The starting design is an antibody Fv modelled against an HMA domain-containing protein from a Chitinophagaceae bacterium. Every structure and effect here comes from comparing computed predictions, not from measurement.

Target: MKNILATLLLSFFLMGISCEKTGVTYTTEPFRVKIISEICGTAVVQIQDEVFYKYGTDGFIKEGVTYNHVFTTQFSCADLAKLQSLTANKTGLVIKIQLINSAIVEPNCVRCEATVSNAPSLFQHLSLTQDWSN

Starting design: VH: EVQLEESGGGLVTPGGSLRLSCAASGYTIKFSAMSWVRQTPEKRLEWVAFISFDGSEKSYPDTVKGRFTISRDDAKNTLYLQMSSLQSEDTAMYYCTRRARFTMKYWGRGTTLTVSS VL: QAVVTQESALTTSPGETVTLTCRSSTGAVTNFEAVNWVQEKPDHLFTGLIGARNNLAAGVPVRFSGSLIGGKAALTITGAQTEDEAIYFCALGRNNVYVFGGGTKLTVL

Structure prediction before any mutation:
């Protein structure tokens, strides 16, 4: 009885966390990142919350400035549309995200295959949280 | 179905010139970065040219810089490699490759260039 | 210019986990070296598996993964299958400039 109830509560919690991102699992609690550079939904982002620095790397150089606690990511088409609805220039924007275990499957998503110069090879999949712009 | 088909290889004497072509079908190259990679007779792979999706960036290793020029014609869905001042070390099977999600995911079947007297 | 070194051959069995490595003569592979893993099957059939070190290409089986281990790039096949028998090349570089390794022949018995 107790083991069955505990298992159901854990399964319900995990299902609740991923209900709007079918086919992916959140691997972290939410945290903030700043967009340092972005092209066609590919971005280098800087972690803003110290407890999450372990998910980034140091030494990204853009225009002579060194950025630490960064990783490379690629926004889903849906999340990119949310960002674009707010601003055309995403550089400097602070957003709330969660890391996810794999890319979100989007069969009709078409994007250019650009890269950010000198981007770290450390790549993380992420999604915007519901309160991403706060 | 995505397909890349190289053509234009052949036998050339040292100092000669040749243009390779890569025709794409089953998708448009308009959104893709493209590269040329060669496999030498010793079976080593060597990257020889890169072009960004919009053609604004091109890059080459020092071994071919100044002699090779990559270009794209998105209306014809075709990638090119113009080669000049060819040397015996340029003898190889030449592949075009399409970038997808940071990888050189799609490759052609290759075209052979032989440079000899 | 860097020399990129891979195991020349490895043998595994169906269902086993196998790891291929890729190292640079210039030092440890860092978080700023882009890593591509490319599979060659018979008759010069090339396909890319991994880019940006750990980003799995669409349609590639999830048993393939990329990582850094001990300053080397690594390709791991978790639960190898007979169709995974192939030659595997790594390429190390930055800003779309790459140097290929010599390739690893993987045999699955």
């Amino acid at each position: 009885m107790k083991n069955i109830l505990a298992t159901l509560l854990l399964s319900f919690f995990l299902m609740g966390i991923s209900c709007e991102k079918t086919g992916v699992t959140y691997t972290t609690e939410p945290f903030r990142v700043k967009i340092i550079s972005e092209i066609c939904g590919t971005a280098v982002v800087q972690i803003q919350d110290e407890v999450f620095y372990k998910y980034g790397t140091d030494g990204f150089i853009k225009e002579g400035v060194t950025y630490n606690h960064v990783f490379t990511t690629q926004f889903s088409c849906a999340d990119l549309a949310k960002l674009q609805s707010l601003t055309a220039n995403k550089t400097g924007l602070v957003i709330k995200i969660q890391l996810i275990n794999s890319a979100i499957v989007e069969p009709n998503c078409v994007r250019c295959e650009a890269t950010v110069s000198n981007a770290p090879s450390l790549f993380q999949h992420l999604s915007l949280t519901q309160d991403w712009s706060n | 179905e995505v397909q890349l088909e190289e053509s234009g290889g052949g036998l050339v004497t040292p100092g000669g010139s040749l243009r390779l072509s890569c025709a794409a079908s089953g998708y448009t190259i308009k959104f893709s970065a493209m590269s040329w990679v060669r496999q030498t007779p010793e079976k080593r792979l060597e990257w020889v040219a890169f072009i960004s999706f919009d053609g604004s960036e091109k890059s080459y290793p020092d071994t071919v810089k100044g002699r090779f020029t990559i270009s794209r014609d998105d209306a014809k869905n075709t990638l090119y490699l113009q080669m000049s001042s060819l040397q015996s070390e340029d003898t190889a099977m030449y592949y075009c490759t399409r970038r997808a999600r940071f990888t050189m995911k799609y490759w052609g079947r290759g075209t052979t260039l032989t440079v000899s007297s | 210019q860097a020399v990129v070194t891979q195991e020349s051959a490895l043998t595994t069995s169906p269902g086993e986990t196998v790891t291929l490595t890729c190292r640079s003569s210039t030092g440890a592979v860092t978080n700023f070296e882009a890593v591509n893993w490319v599979q060659e099957k018979p008759d010069h059939l090339f396909t890319g598996l991994i880019g940006a070190r750990n980003n799995l290409a669409a349609g590639v089986p999830v048993r393939f993964s990329g990582s850094l281990i001990g300053g080397k790039a690594a390709l791991t096949i978790t639960g190898a299958q007979t169709e995974d028998e192939a030659i595997y090349f790594c390429a190390l570089g930055r800003n779309n400039v790459y140097v290929f390794g010599g390739g690893t022949k993987l045999t699955v018995l």

Binder residues carry H: or L: for the heavy or light chain, and target residues have no prefix. Numbering is sequential along each chain.

In the heavy chain, H:F31 and H:F53 rest on the target loop from V110 to A114, H:R101 hydrogen-bonds to Q74 and E113, and H:F102 lies against T42, T115 and F123. In the light chain, L:F32 covers T57 through F60, A119 and P120, while L:N31 bridges T57 and S121. CDR-L2 follows S121 through F123, and L:N95 reaches N118.

## Variant 1

The swap is R to L at position L:53, and predicted affinity increases. The arginine lies against S121 and L122. The leucine gives up L122 but stays on S121 and adds a backbone-to-backbone hydrogen bond there. L:A52 now meets S121, L:N54 leans on F123, and H:R99 bonds to the E113 backbone. The shorter, neutral side chain may let the loop settle closer. This becomes the working design.

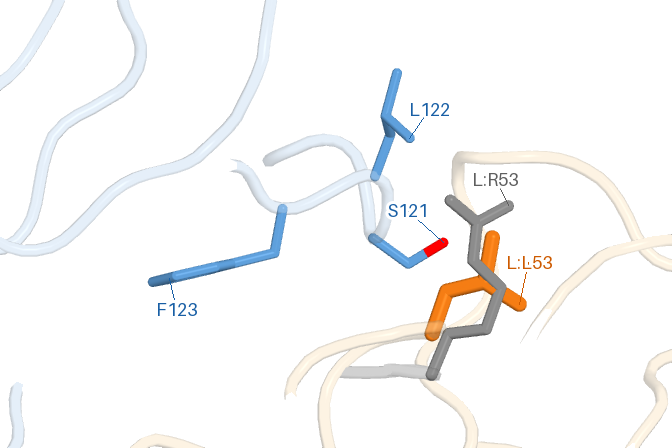
R to L at L:53 beside S121, L122 and F123, with the old side chain gray, the new one orange and target residues blue. Throughout, dashed lines are the polar contacts of just the one model drawn; the text counts only contacts that most of the models share.

## Variant 2

With N to D at position L:95, predicted affinity is about unchanged. In the working design the asparagine no longer has a steady partner, and the aspartate only grazes N118, so the added charge probably has little to act on. The swap is set aside.

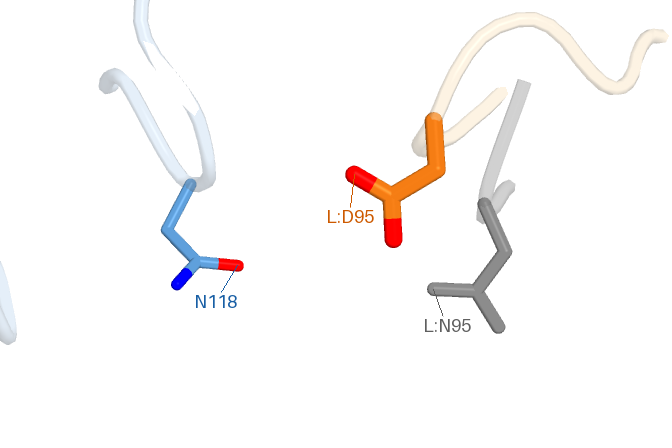
N to D at L:95, shown with N118.

## Variant 3

This variant combines R to D at position H:99, F to L at L:32 and A to S at L:52. Predicted affinity decreases sharply. H:D99 loses the bond to E113, and L:L32 keeps only G59 and P120 from the ring's broad footprint. L:S52 bonds to the S121 backbone, but L:L53 loses its own bond there. Any of these losses could contribute.

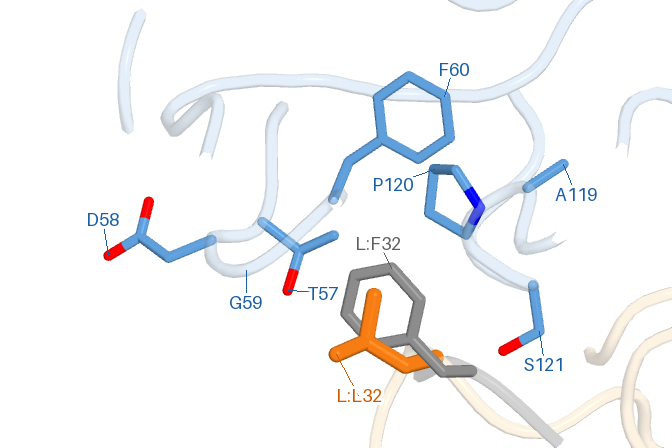
F to L at L:32, with T57 through F60 and A119 through S121.

## Variant 4

The swaps are F to Y at position H:31, F to D at H:102 and N to F at L:31, and predicted affinity decreases greatly. No reliable pose emerges, so the new contacts are unknown. Plausible costs include a charge where H:F102 nestled against T42, T72 and F123, and removal of the L:N31 amide that bonded to T57.

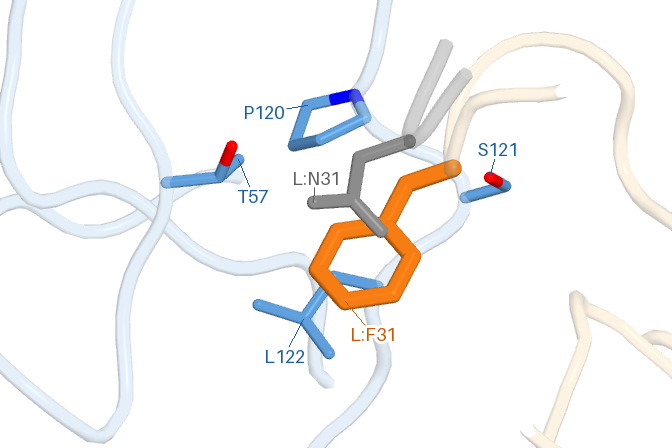
N to F at L:31, overlaid on the working design's pose near T57, P120, S121 and L122.

## Variant 5

Pairing N to V at position L:31 with F to Y at L:32 brings a large decrease in predicted affinity. The complex cannot be placed with confidence. Valine cannot replace the asparagine's side-chain bond to T57, and a tyrosine hydroxyl may crowd the surface L:F32 covered, but neither effect is isolated.

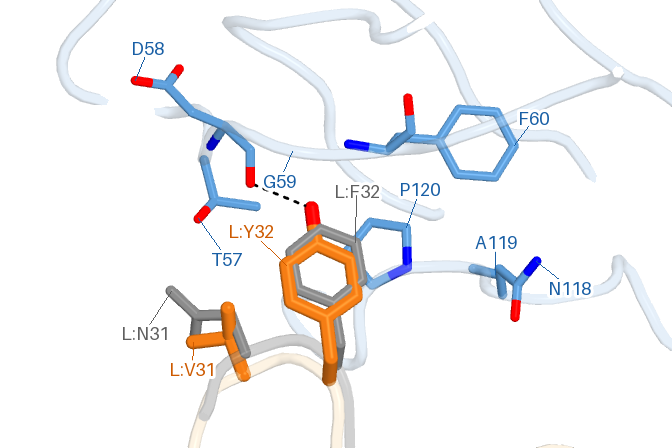
N to V at L:31 and F to Y at L:32, with T57 through F60 and N118 through P120.

## Variant 6

After A to Y at position H:33 and R to N at H:101, predicted affinity holds roughly level. The tyrosine lies on E113 and A114, where alanine only brushed E113. H:N101 removes a positive charge near R111 but gives up the Q74 bond, and H:F31 loses its backbone bond to E113. Gains and losses may cancel, and neither swap is kept.

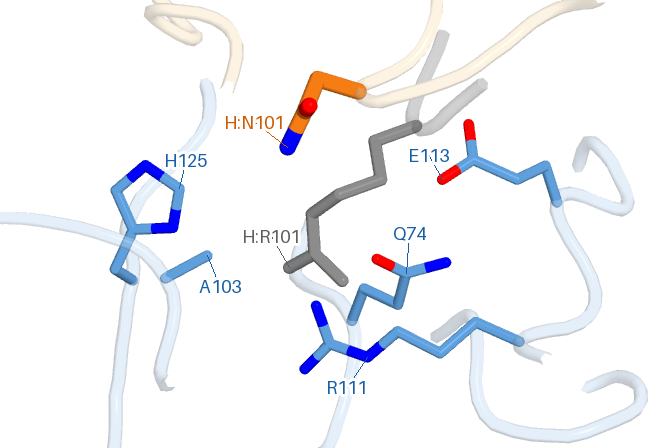
R to N at H:101, with Q74, R111, E113 and H125.

## Variant 7

Here F to G at position H:53 joins L to V at L:53 and N to K at L:55. Predicted affinity decreases steeply, and the pose is uncertain. Glycine removes the ring that covered C112 and A114, valine branches close to the backbone that paired with S121, and lysine replaces the partner of H125. Their effects cannot be separated.

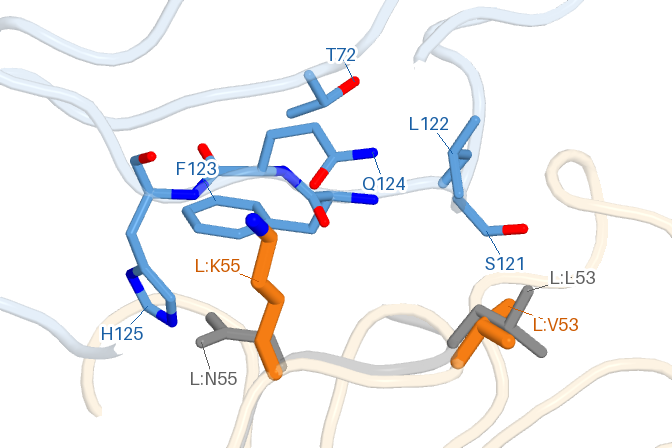
N to K at L:55 and L to V at L:53, overlaid on the working design's pose near T72 and S121 through H125.

## Variant 8

On its own, N to W at position L:31 greatly decreases predicted affinity. The asparagine fits against T57 and L122 while bonding to T57 and S121, whereas tryptophan yields no dependable pose. This isolates L:31 as a sensitive position and suggests its polar niche is too tight for an indole.

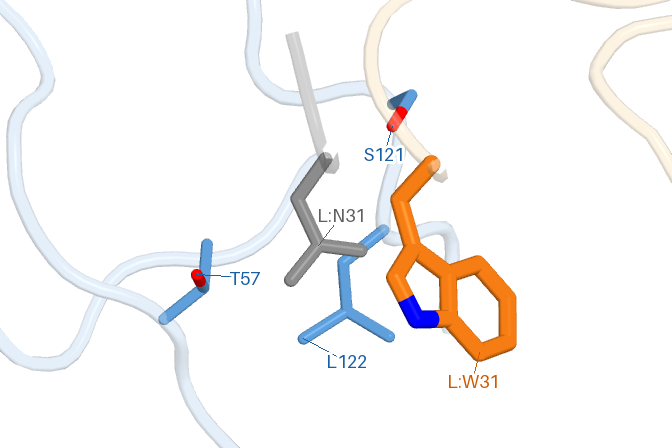
N to W at L:31, with T57, S121 and L122.

## Variant 9

The variant carries R to L at position H:101, N to G at L:31 and L to I at L:53. The decrease in predicted affinity is large. H:L101 touches Q74 without bonding to it, L:G31 pairs with the S121 and L122 backbone but loses T57, and L:I53 drops its bond to S121. New bonds from L:F32 and L:A34 to S121 apparently do not compensate.

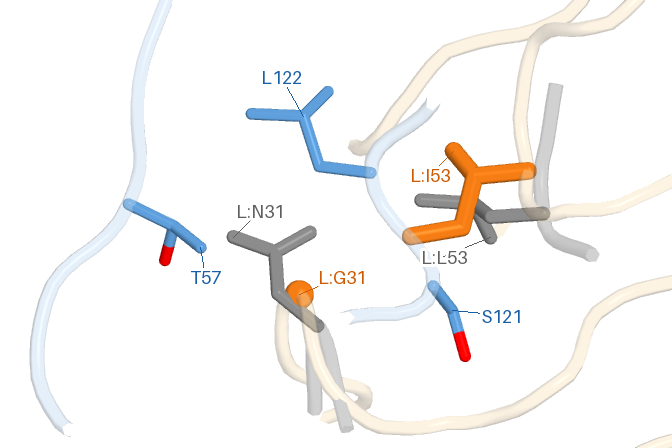
N to G at L:31 and L to I at L:53, beside T57, S121 and L122.

## Variant 10

With S to E at position H:32, F to I at H:102 and N to G at L:54, predicted affinity decreases sharply. There is no trustworthy pose to read. H:S32 sat at the edge of E113, so glutamate may be repelled there. H:F102 and L:N54 both lay against F123, which smaller replacements may cover poorly.

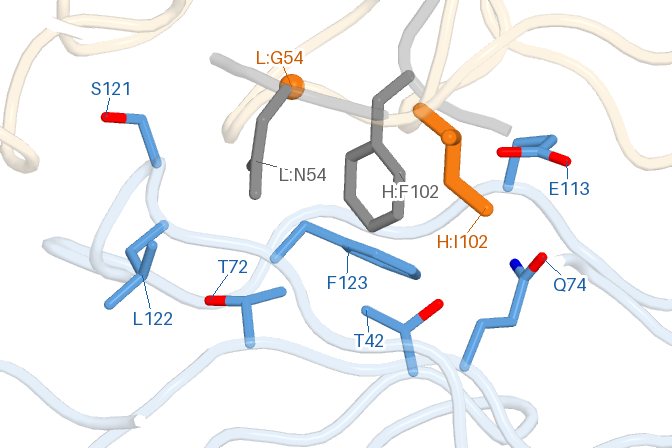
F to I at H:102 and N to G at L:54, overlaid on the working design's pose near T42, T72, Q74 and F123.

## Variant 11

Swapping E to N at position L:33, A to T at L:52 and N to L at L:55 decreases predicted affinity by a wide margin. L:N33 and L:T52 preserve the earlier contacts with S121. L:L55 stays on F123 but cannot bond to H125, and L:L53 loses its backbone bond to S121. The cost may therefore lie in CDR-L2.

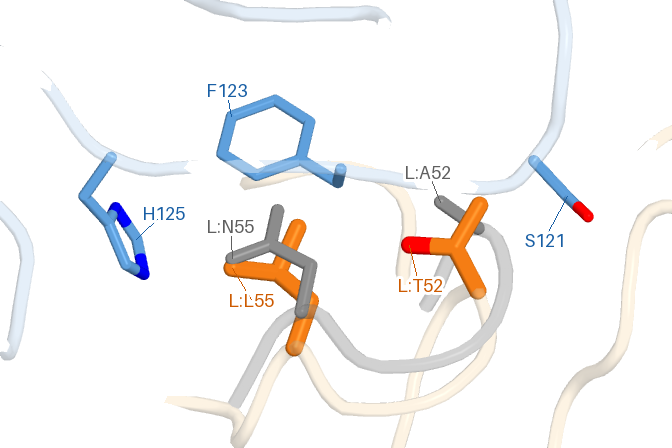
N to L at L:55 and A to T at L:52, with S121, F123 and H125.

## Variant 12

The only swap is L to I at position L:53, and predicted affinity decreases. Isoleucine still touches S121, but the backbone pairing disappears. L:N31 also loses a bond to S121, while L:A34 gains one. Since the side chains are isomers, shape is the likely cause: branching next to the backbone may shift the loop.

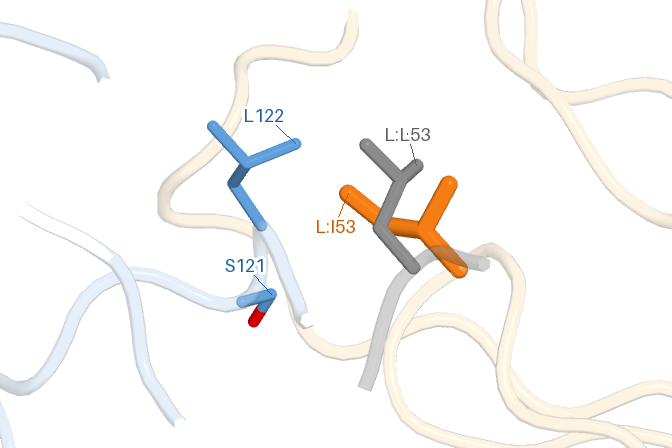
L to I at L:53, beside S121 and L122.

## Variant 13

With F to Y at position H:53 and R to S at H:101, predicted affinity increases. The tyrosine retains C112 and A114 and extends to C40. Serine loses the Q74 bond, keeps the backbone bond to E113 and removes the like charge beside R111. H:R99 and L:N96 gain bonds to T115. Wider ring contact and less repulsion may both help, though removing that charge brought no net gain in variant 6. Both swaps enter the working design.

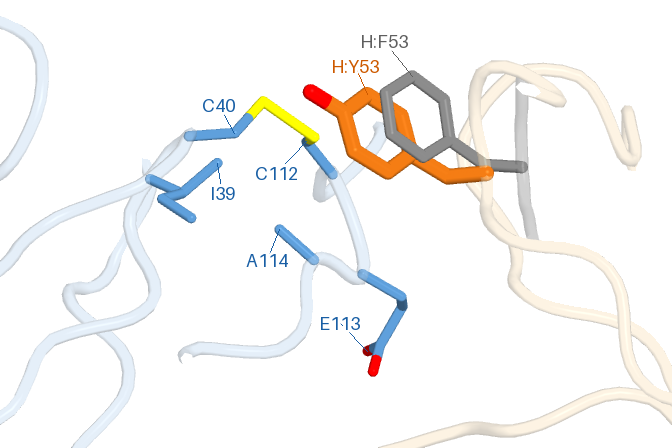
F to Y at H:53, with I39, C40 and C112 through A114.

## Variant 14

The swaps are Y to F at position H:27 and Y to M at H:53. Predicted affinity decreases. H:27 has no steady contact in either form, whereas methionine keeps C112 but lets go of C40 and A114. Bonds from H:R99 to T115 and from L:N95 to N118, present in the working design, also vanish. A flat ring probably covers this patch better than a flexible chain.

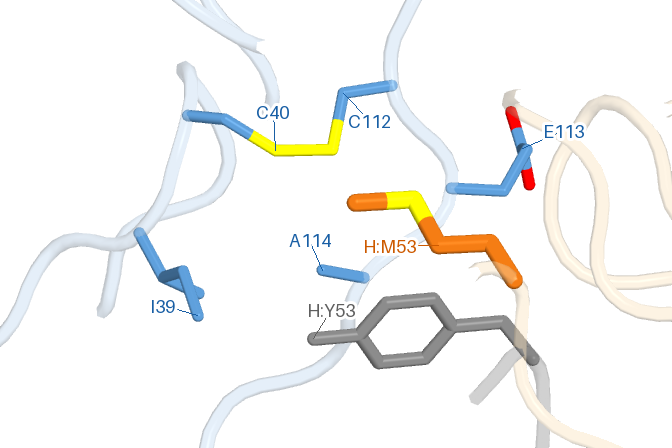
Y to M at H:53, with I39, C40 and C112 through A114.

## Variant 15

Combining A to E at position H:100, T to I at H:103 and N to D at L:95 increases predicted affinity. Their own contacts do not explain it: H:100 still only skims E113, H:103 has no steady partner, and L:D95 keeps the bond to N118's backbone but loses the one to its side chain. The effect may be indirect, as H:S101 now bonds to Q74 and R111. All three swaps are carried forward.

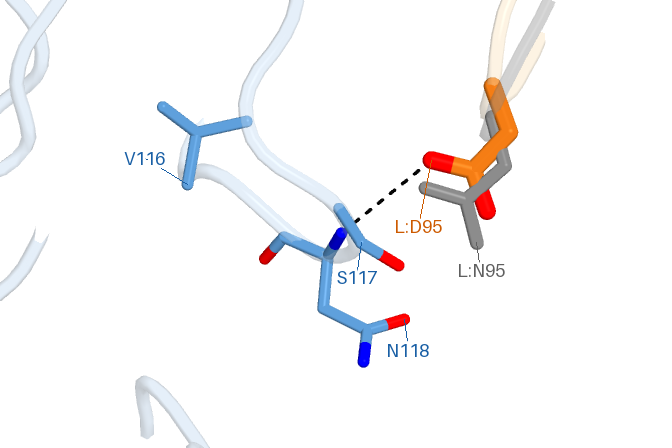
N to D at L:95, with V116, S117 and N118.

## Variant 16

This variant has T to I at position H:28, F to T at H:31 and R to L at L:94, and predicted affinity decreases greatly. H:28 and L:94 lose faint contacts with V110 and N118, respectively. H:T31 keeps C112 and E113 and bonds to the R111 backbone, but leaves V110, while H:S101 loses R111. The missing ring is a plausible cause, though not tested alone.

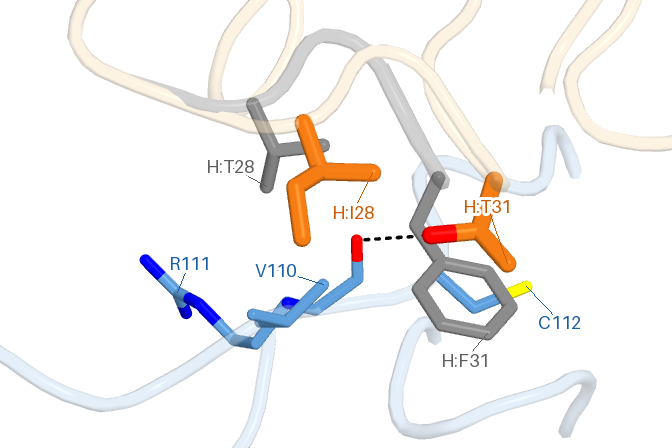
F to T at H:31 and T to I at H:28, with V110, R111 and C112.

## The resulting design

Variant 15 is the best overall, with a confidently modelled interface and much higher predicted affinity than the start. It carries L:L53 from variant 1, H:Y53 and H:S101 from variant 13, and its own H:E100, H:I103 and L:D95.

Final design: VH: EVQLEESGGGLVTPGGSLRLSCAASGYTIKFSAMSWVRQTPEKRLEWVAFISYDGSEKSYPDTVKGRFTISRDDAKNTLYLQMSSLQSEDTAMYYCTRRESFIMKYWGRGTTLTVSS VL: QAVVTQESALTTSPGETVTLTCRSSTGAVTNFEAVNWVQEKPDHLFTGLIGALNNLAAGVPVRFSGSLIGGKAALTITGAQTEDEAIYFCALGRDNVYVFGGGTKLTVL

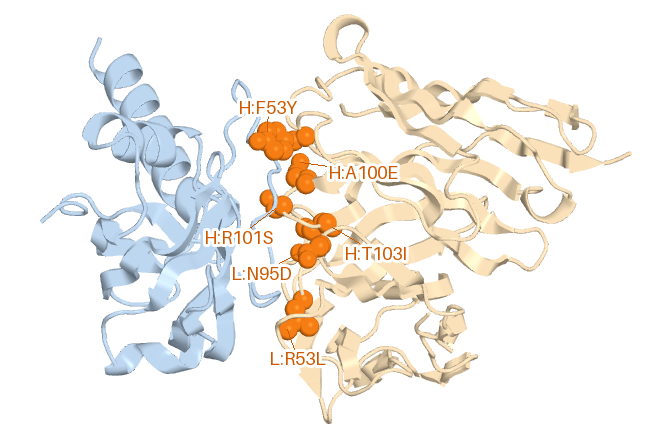
The whole final complex, target pale blue and binder pale orange, with side chains that differ from the start as orange spheres.

## What this target wants

Around S121, the predictions favor close backbone pairing, supported by asparagine at L:31, which also bonds to T57, and leucine at L:53. Single swaps argue against tryptophan at the former and arginine or isoleucine at the latter.

The remaining preferences rest on grouped swaps and are less certain. The predictions favor aromatic rings at H:31 and H:53 around C112, at H:102 against T42, T72 and F123, and at L:32 across T57 through F60 and P120. Polar partners complete the interface: H:R99 for E113 and T115, a small, neutral H:S101 for Q74 and R111, L:N54 and L:N55 for F123 and H125, and L:N96, never varied, for T115. Variants that shrink the rings, put aspartate at H:99 or H:102, or replace the CDR-L2 asparagines all have lower predicted affinity, so those changes are best avoided.